# Reshaping a Minibinder Interface on a Ribosomal S24/S35 Domain Protein

The surface covered by the binder was largely hydrophobic, assembled from aromatic and aliphatic side chains on helices, strands and loops, with several charged residues among them. It belonged to the ribosomal protein S24/S35 mitochondrial conserved domain-containing protein of Tremellomycetes.

Target sequence: MSITRTLTRPAKSLLLLRLRPSTTQFRMSSAPSSSAEVPNFGFKERTPTSEEQGLVDDVLQLYQLHPVSSAYARYDPSATFHDPVGIAHGLDAVKAQFNAMPSIFSSSETKGLKFLDNPEVKSPSVQITLSQLYHFKFPPVQKLVNSKVTLHVDPSSNLILTHDEEWDGKANTTGEDGFFGMINEIRKKATAATVQAGVDTTPHDLQK

Starting minibinder, 65 residues in three helices: SDDEDELYDFMFASYRFFKAFGMTDREIAEVILYILKSDGAYDVDIDEENVEEILEILREHKRRN

Predicted complex (target, then binder):
Amino acid sequence: MSITRTLTRPAKSLLLLRLRPSTTQFRMSSAPSSSAEVPNFGFKERTPTSEEQGLVDDVLQLYQLHPVSSAYARYDPSATFHDPVGIAHGLDAVKAQFNAMPSIFSSSETKGLKFLDNPEVKSPSVQITLSQLYHFKFPPVQKLVNSKVTLHVDPSSNLILTHDEEWDGKANTTGEDGFFGMINEIRKKATAATVQAGVDTTPHDLQK
Amino acid sequence: SDDEDELYDFMFASYRFFKAFGMTDREIAEVILYILKSDGAYDVDIDEENVEEILEILREHKRRN
């Protein structure tokens, strides 16, 4: 059997184009876990200082699909974001990562958050557990992500140097480019006539 | 070409990312098509034929690796 159509077919639009709504595919996934559980990953929960709470509140806006300038103001220009699938190097890449999330998710709900008492994470750095329920725009499914988030803060500048997110026991990869950076590059190429590349790194509260 | 390589890179990175979210392969194919269609970037429908083509590309990639 010969190989059928691939994305490499140059004369035709990708994937045998036809416009149709998918009414039979509109399904909600099963409800998220029966109760929102926030794992502590073997650490005791602690009470944050008001400064730590303020930092986390600003960063949490990114997870809640509000990639605003007050959140990004917490980051060093050379900051990295690292999750199980990739690394965003530099604040522009971090912005591209989180600015893109609202285009994929219709909503994102914080189901739980705990500050962890980890003696290896020293003030002003913080470590939390985060239980976040993401609703996809399409397909219209919900996915619960339990993560351990570590914000490594430079005590001299009080800015985030690294933002590590480890999902449910998964080790972060090294050397991979950030996933949402790739999405932005694809969009730039595909919409060249009306590309909003500069807007992709602009905090949403500063966009029209 | 560079365009094809980037699109395949996007598709395979999407698979890793959304699989970590706990999405099924079919859900991943659907969200890939959604992103490609978004902003009018690609003239592509989210239909059974296009979903199956993405699935075949992902299966072929997994088989080689």

All structures, and every gain, loss or tie described here, were computed rather than measured. Each candidate was built from and compared with the reference, the best design up to that point. Substitutions always refer to the binder.

## 1. Glu6His/Leu7Glu/Glu27Leu

In helix 1, Glu6 formed a salt bridge with target Lys189, and Leu7 lay against the target's own Leu7. In helix 2, Glu27 paired with target Lys143 and touched Pro139 and Val141.

The candidate ranked far worse. It could not be placed reliably on the target, plausibly because two salt bridges were removed while a hydrophobic contact acquired a charge.

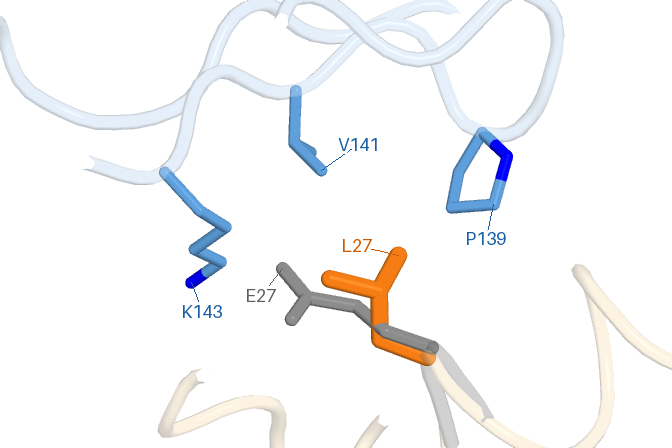
Glu27Leu overlaid on the reference pose near target Pro139, Val141 and Lys143, with the old side chain gray, the new one orange and target residues blue. The close-ups each come from a single predicted structure, whose polar contacts are dashed; the description keeps to bonds found in a majority of the models.

## 2. Glu49Gln/Glu60Ile

Both positions lay in helix 3, where Glu49 grazed target Leu16 and Glu60 had no stable partner.

Predicted binding was essentially unchanged, and the reference was kept. Neither new residue engaged the target, and a shift in pose separated binder Asp3 from target Lys189. These glutamates apparently contributed little to the starting interface.

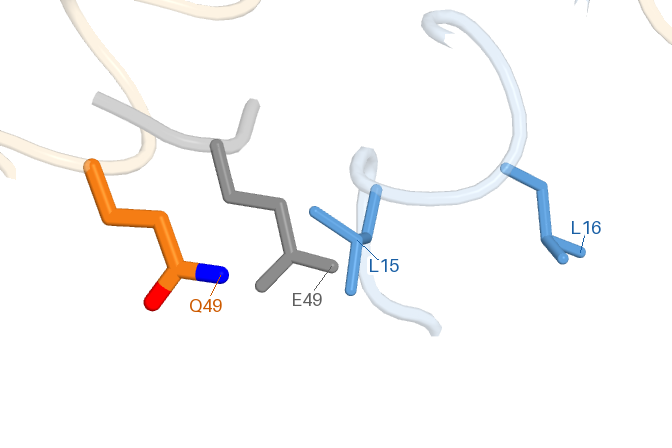
Glu49Gln beside target Leu15 and Leu16.

## 3. Glu4Arg/Glu6Leu/Phe18Val

Along helix 1, Glu4 brushed target Leu7 and Thr8, Glu6 paired with target Lys189, and Phe18 nestled among target Ile104, Phe136 and Phe179.

This was a poorer predicted binder. Leu6 met target Glu185, Ile186 and Lys189, but Arg4 and Val18 made no lasting contact. Valine was probably too short to replace the ring, although the lost salt bridge may also have mattered.

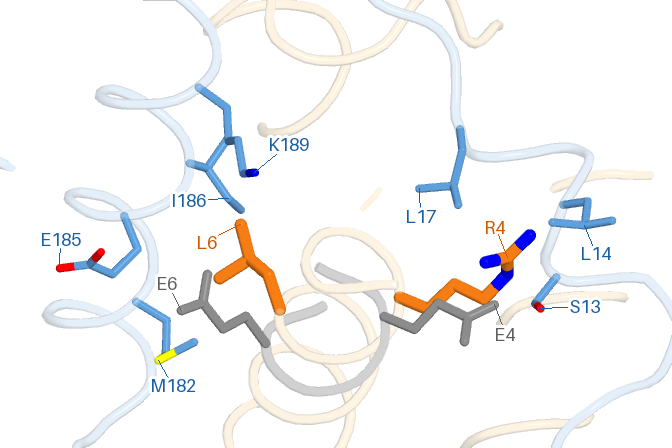
Glu6Leu and Glu4Arg, with target Leu14, Leu17, Glu185, Ile186 and Lys189.

## 4. Phe18Leu/Glu27Lys/Tyr42Phe

Phe18 occupied its hydrophobic cluster, Glu27 paired with target Lys143, and the binder's loop residue Tyr42 rested on target Leu14.

The substitutions were expected to reduce affinity sharply, and no dependable pose emerged. A lysine facing target Lys143 would turn attraction into repulsion, perhaps compounding the loss of the ring at position 18.

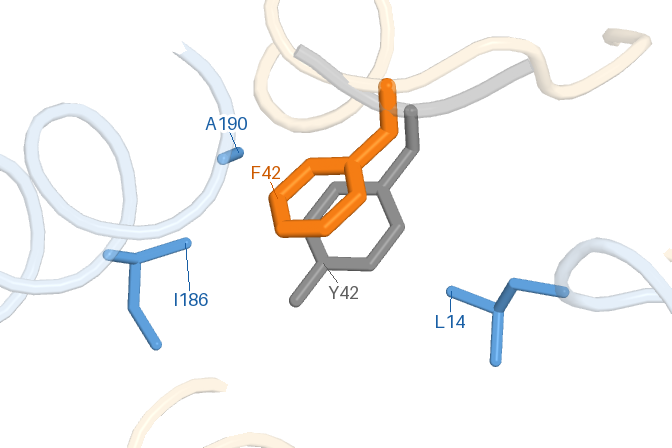
Tyr42Phe overlaid on the reference pose near target Leu14, Ile186 and Ala190.

## 5. Leu7Phe/Phe18Met

Both exchanges preserved hydrophobic character, one at the contact with target Leu7 and the other amid target Ile104, Phe136 and Phe179.

The candidate was predicted to bind far worse, and its placement was uncertain. Shape therefore seemed to matter as well as hydrophobicity at one or both sites.

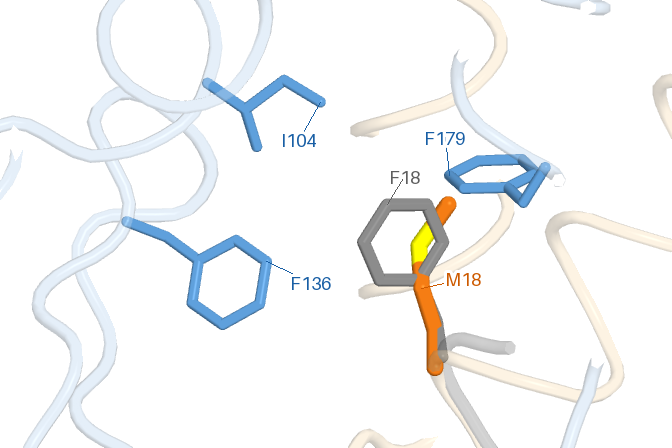
Phe18Met overlaid on the reference pose among target Ile104, Phe136 and Phe179.

## 6. Phe17Trp/Phe18Val

Binder Phe17 contacted target Val85, Phe179 and Phe180, sharing Phe179 with its helix 1 neighbor Phe18.

A much weaker binder was expected, with no trustworthy pose. Enlarging one side chain evidently did not compensate for shrinking the next, perhaps because adjacent helical residues point in different directions.

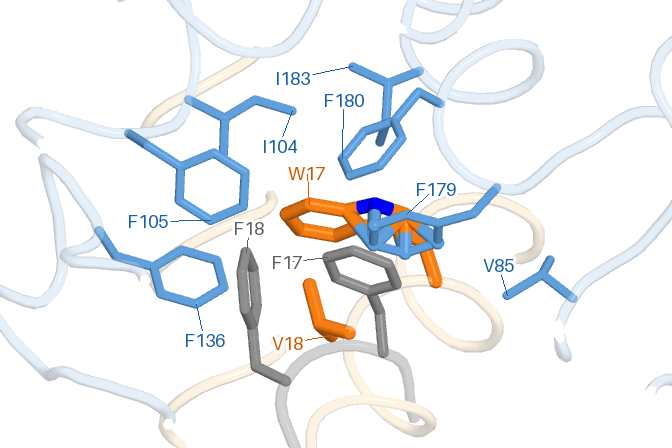
Phe17Trp and Phe18Val, with target Val85, Ile104, Phe136, Phe179 and Phe180.

## 7. Phe17Tyr/Tyr34Asp

Phe17 sat in nonpolar surroundings, while Tyr34 in helix 2 lay along target Lys137 and Phe138.

This pair ranked far worse and left the binding geometry unresolved. Burying a hydroxyl at position 17 could have been costly, as could replacing the ring at position 34 with a short carboxylate.

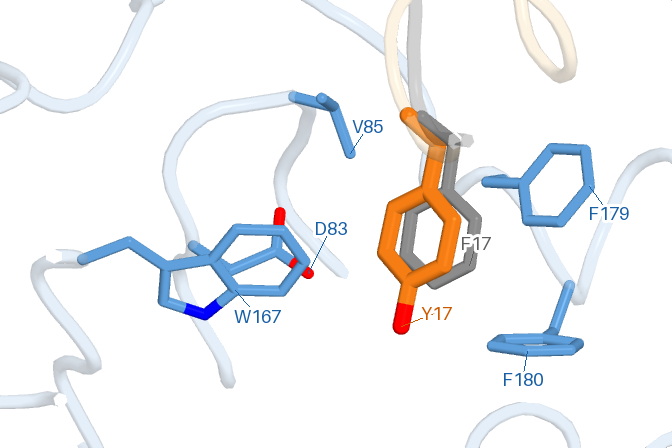
Phe17Tyr overlaid on the reference pose near target Asp83, Val85, Trp167, Phe179 and Phe180.

## 8. Asp3Glu/Asp39Ile

Each aspartate formed a salt bridge, Asp3 in helix 1 with target Lys189 and Asp39 in helix 2 with target Arg187.

The candidate ranked better and became the reference, carrying both substitutions forward. In the shifted pose, Ile39 packed against target Ser103, Ile183 and Arg187, whereas Glu3 had no steady partner. The contacts suggested Ile39 as the likelier contributor, since nonpolar packing can outweigh an exposed salt bridge, but neither change was tested alone.

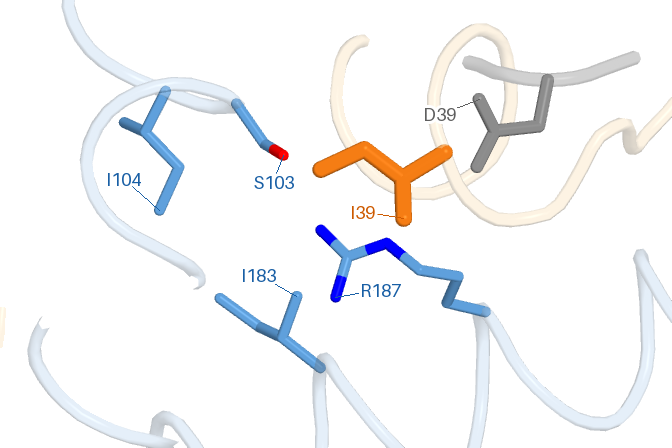
Asp39Ile with target Ser103, Ile104, Ile183 and Arg187.

## 9. Phe10Gln/Tyr34Asn/Ala41Glu

In the new reference, Phe10 of helix 1 covered target Phe179, Met182 and Ile186. Binder Tyr34 still met target Lys137 and Phe138, and loop residue Ala41 just reached target Ala190.

The result was a far poorer predicted binder with no reliable pose. Trading two aromatic rings for polar amides probably removed too much hydrophobic surface.

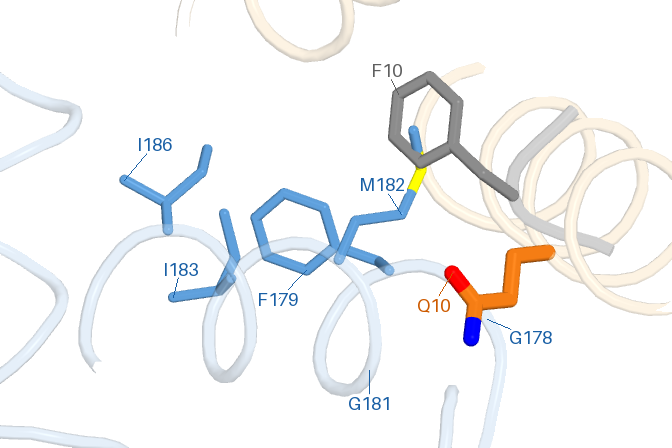
Phe10Gln with target Phe179, Met182, Ile183 and Ile186.

## 10. Phe10Trp/Asp43Ile

Phe10 faced the target helix bearing Phe179, while the binder's loop residue Asp43 made no consistent contact.

Predicted binding was much worse. Trp10 kept the old partners and added target Ile183, and Ile43 skimmed target Arg18 and Leu19. However, binder Ile39 lost target Ser103 and Ile183, suggesting that the larger ring may have displaced the binder.

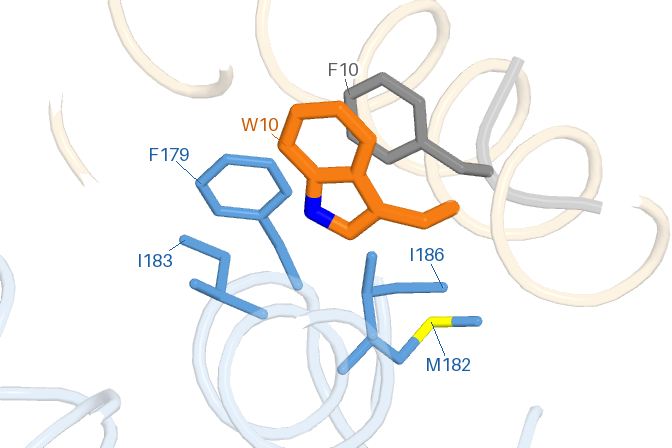
Phe10Trp with target Phe179, Met182, Ile183 and Ile186.

## 11. Leu7Val/Tyr34Trp

Binder Leu7 had no stable contact in this reference, and Tyr34 lay against target Lys137 and Phe138.

The candidate was expected to be a weaker binder. Val7 remained unengaged, while Trp34 retained both partners and added a hydrogen bond to the backbone of target Ser103. These contacts did not explain the decline; valine's low helix propensity was one possible cause.

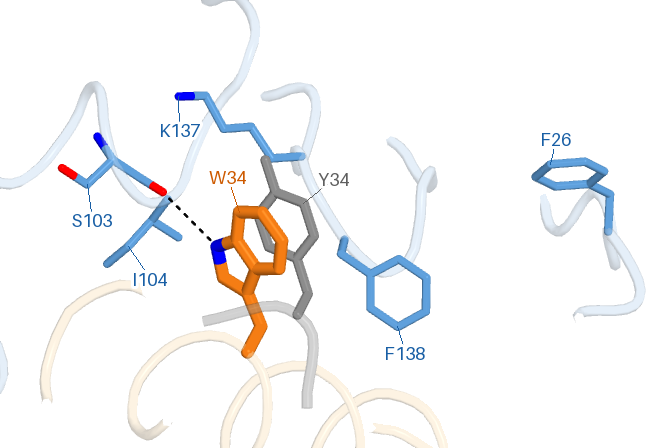
Tyr34Trp with target Ser103, Ile104, Lys137 and Phe138.

## 12. Ser14Pro/Leu36Ile

Ser14, within helix 1, touched target Phe179, and Leu36 in helix 2 lightly met target Ile186.

The design ranked far worse. Pro14 only grazed target Met182, Ile36 lost contact, and binder Phe10 and Ile39 both gave up packing. Proline lacks the amide hydrogen needed for helical hydrogen bonding and probably distorted helix 1.

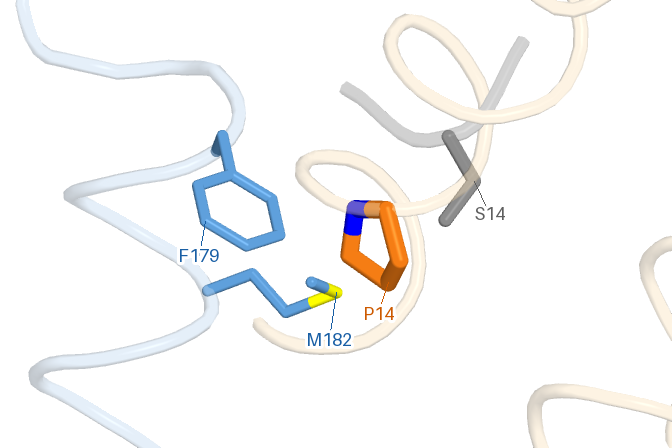
Ser14Pro beside target Phe179 and Met182.

## 13. Ala41Met/Asn50Pro/Glu60Asn

Ala41 made marginal contact with target Ala190. In helix 3, Asn50 had no steady partner, while Glu60 now rested on target Pro10.

Together the substitutions were expected to reduce affinity. Met41 reached target Leu15, Ile186 and Ala190, but neither Pro50 nor Asn60 engaged the target, and binder Ile39 left target Ser103. Those losses, or the proline's effect on helix 3, may have outweighed the added packing.

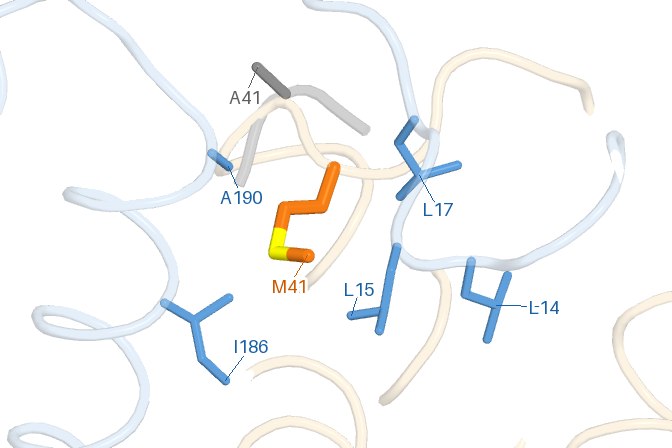
Ala41Met with target Leu15, Ile186 and Ala190.

## 14. Phe21His/Tyr34Gln/Glu53Asp

Phe21, at the end of helix 1, filled a pocket of target Phe105, Tyr134, Phe136, Lys143, Val145 and Trp167. Binder Tyr34 met target Lys137 and Phe138, and Glu53 in helix 3 hydrogen-bonded to target Ser13 and touched Leu14.

The candidate was predicted to bind far worse. It adopted a different pose, with His21 on target Val141, Gln34 on target Phe138 and Asp53 unengaged. The polar imidazole was probably ill suited to the pocket, though the other changes may have contributed.

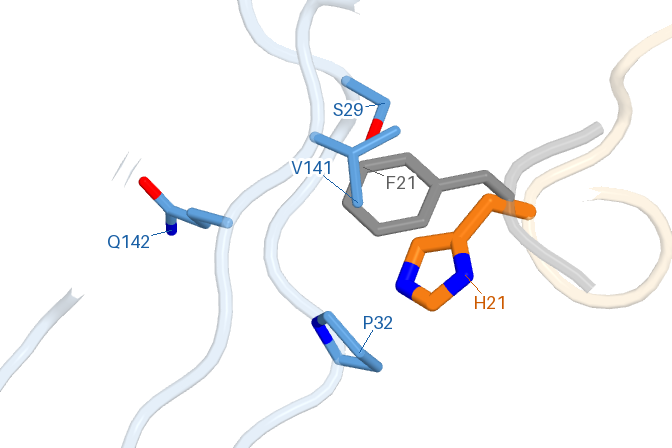
Phe21His, with the old binder overlaid on the new pose near target Ser29, Pro32, Val141 and Gln142.

## 15. Asp9Arg/Phe21Met/Tyr34Trp

Asp9 in helix 1 brushed target Met182, Phe21 occupied the aromatic pocket, and Tyr34 lay along target Lys137 and Phe138.

This combination was a better predicted binder and became the reference. Arg9 stayed peripheral, Met21 kept every pocket partner except target Lys143, and Trp34 spanned target Ser103, Ile104, Lys137 and Phe138. Flexible, nonpolar methionine may have allowed a pose that suited the broad indole. Because Tyr34Trp also appeared in the lower-ranked candidate 11, it could not take the credit alone.

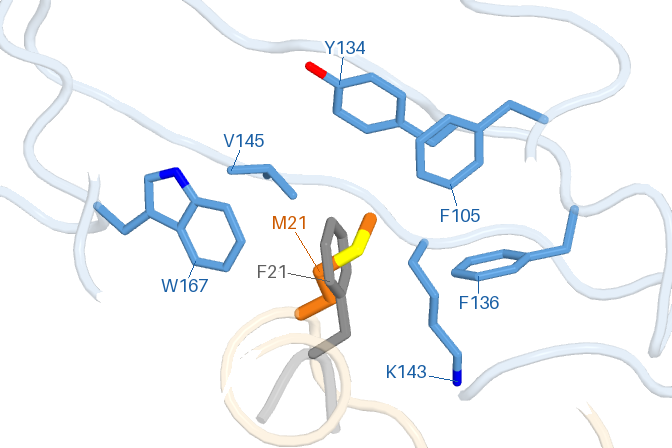
Phe21Met with target Phe105, Tyr134, Phe136, Lys143, Val145 and Trp167.

## What the predictions favored

The best design overall was candidate 15, which carried Asp3Glu/Asp9Arg/Phe21Met/Tyr34Trp/Asp39Ile. It ranked better than the start and had a confidently modelled interface.

Final sequence: SDEEDELYRFMFASYRFFKAMGMTDREIAEVILWILKSIGAYDVDIDEENVEEILEILREHKRRN

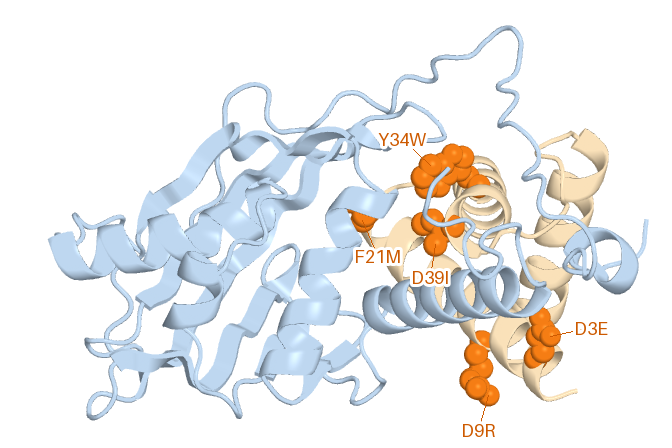
The final complex, with the target pale blue, the binder pale orange and side chains that differ from the start as orange spheres.

The predictions favored a hydrophobic face on an unbroken helix 1, with binder Phe10, Phe17 and Phe18 gathered around target Phe179, and methionine or phenylalanine at position 21 in the pocket beside target Trp167. On helix 2, they favored Glu27 opposite target Lys143, a large aromatic residue at position 34 against target Phe138, and isoleucine at position 39 beside target Ile183.

They disfavored candidates that replaced Phe10, Phe17 or Phe18, even with other hydrophobic residues, or that altered binder Leu7, removed the negative charge at position 27, put smaller polar residues at 21 or 34, or introduced proline into a helix. Since every candidate combined substitutions, these preferences for individual positions remained inferences.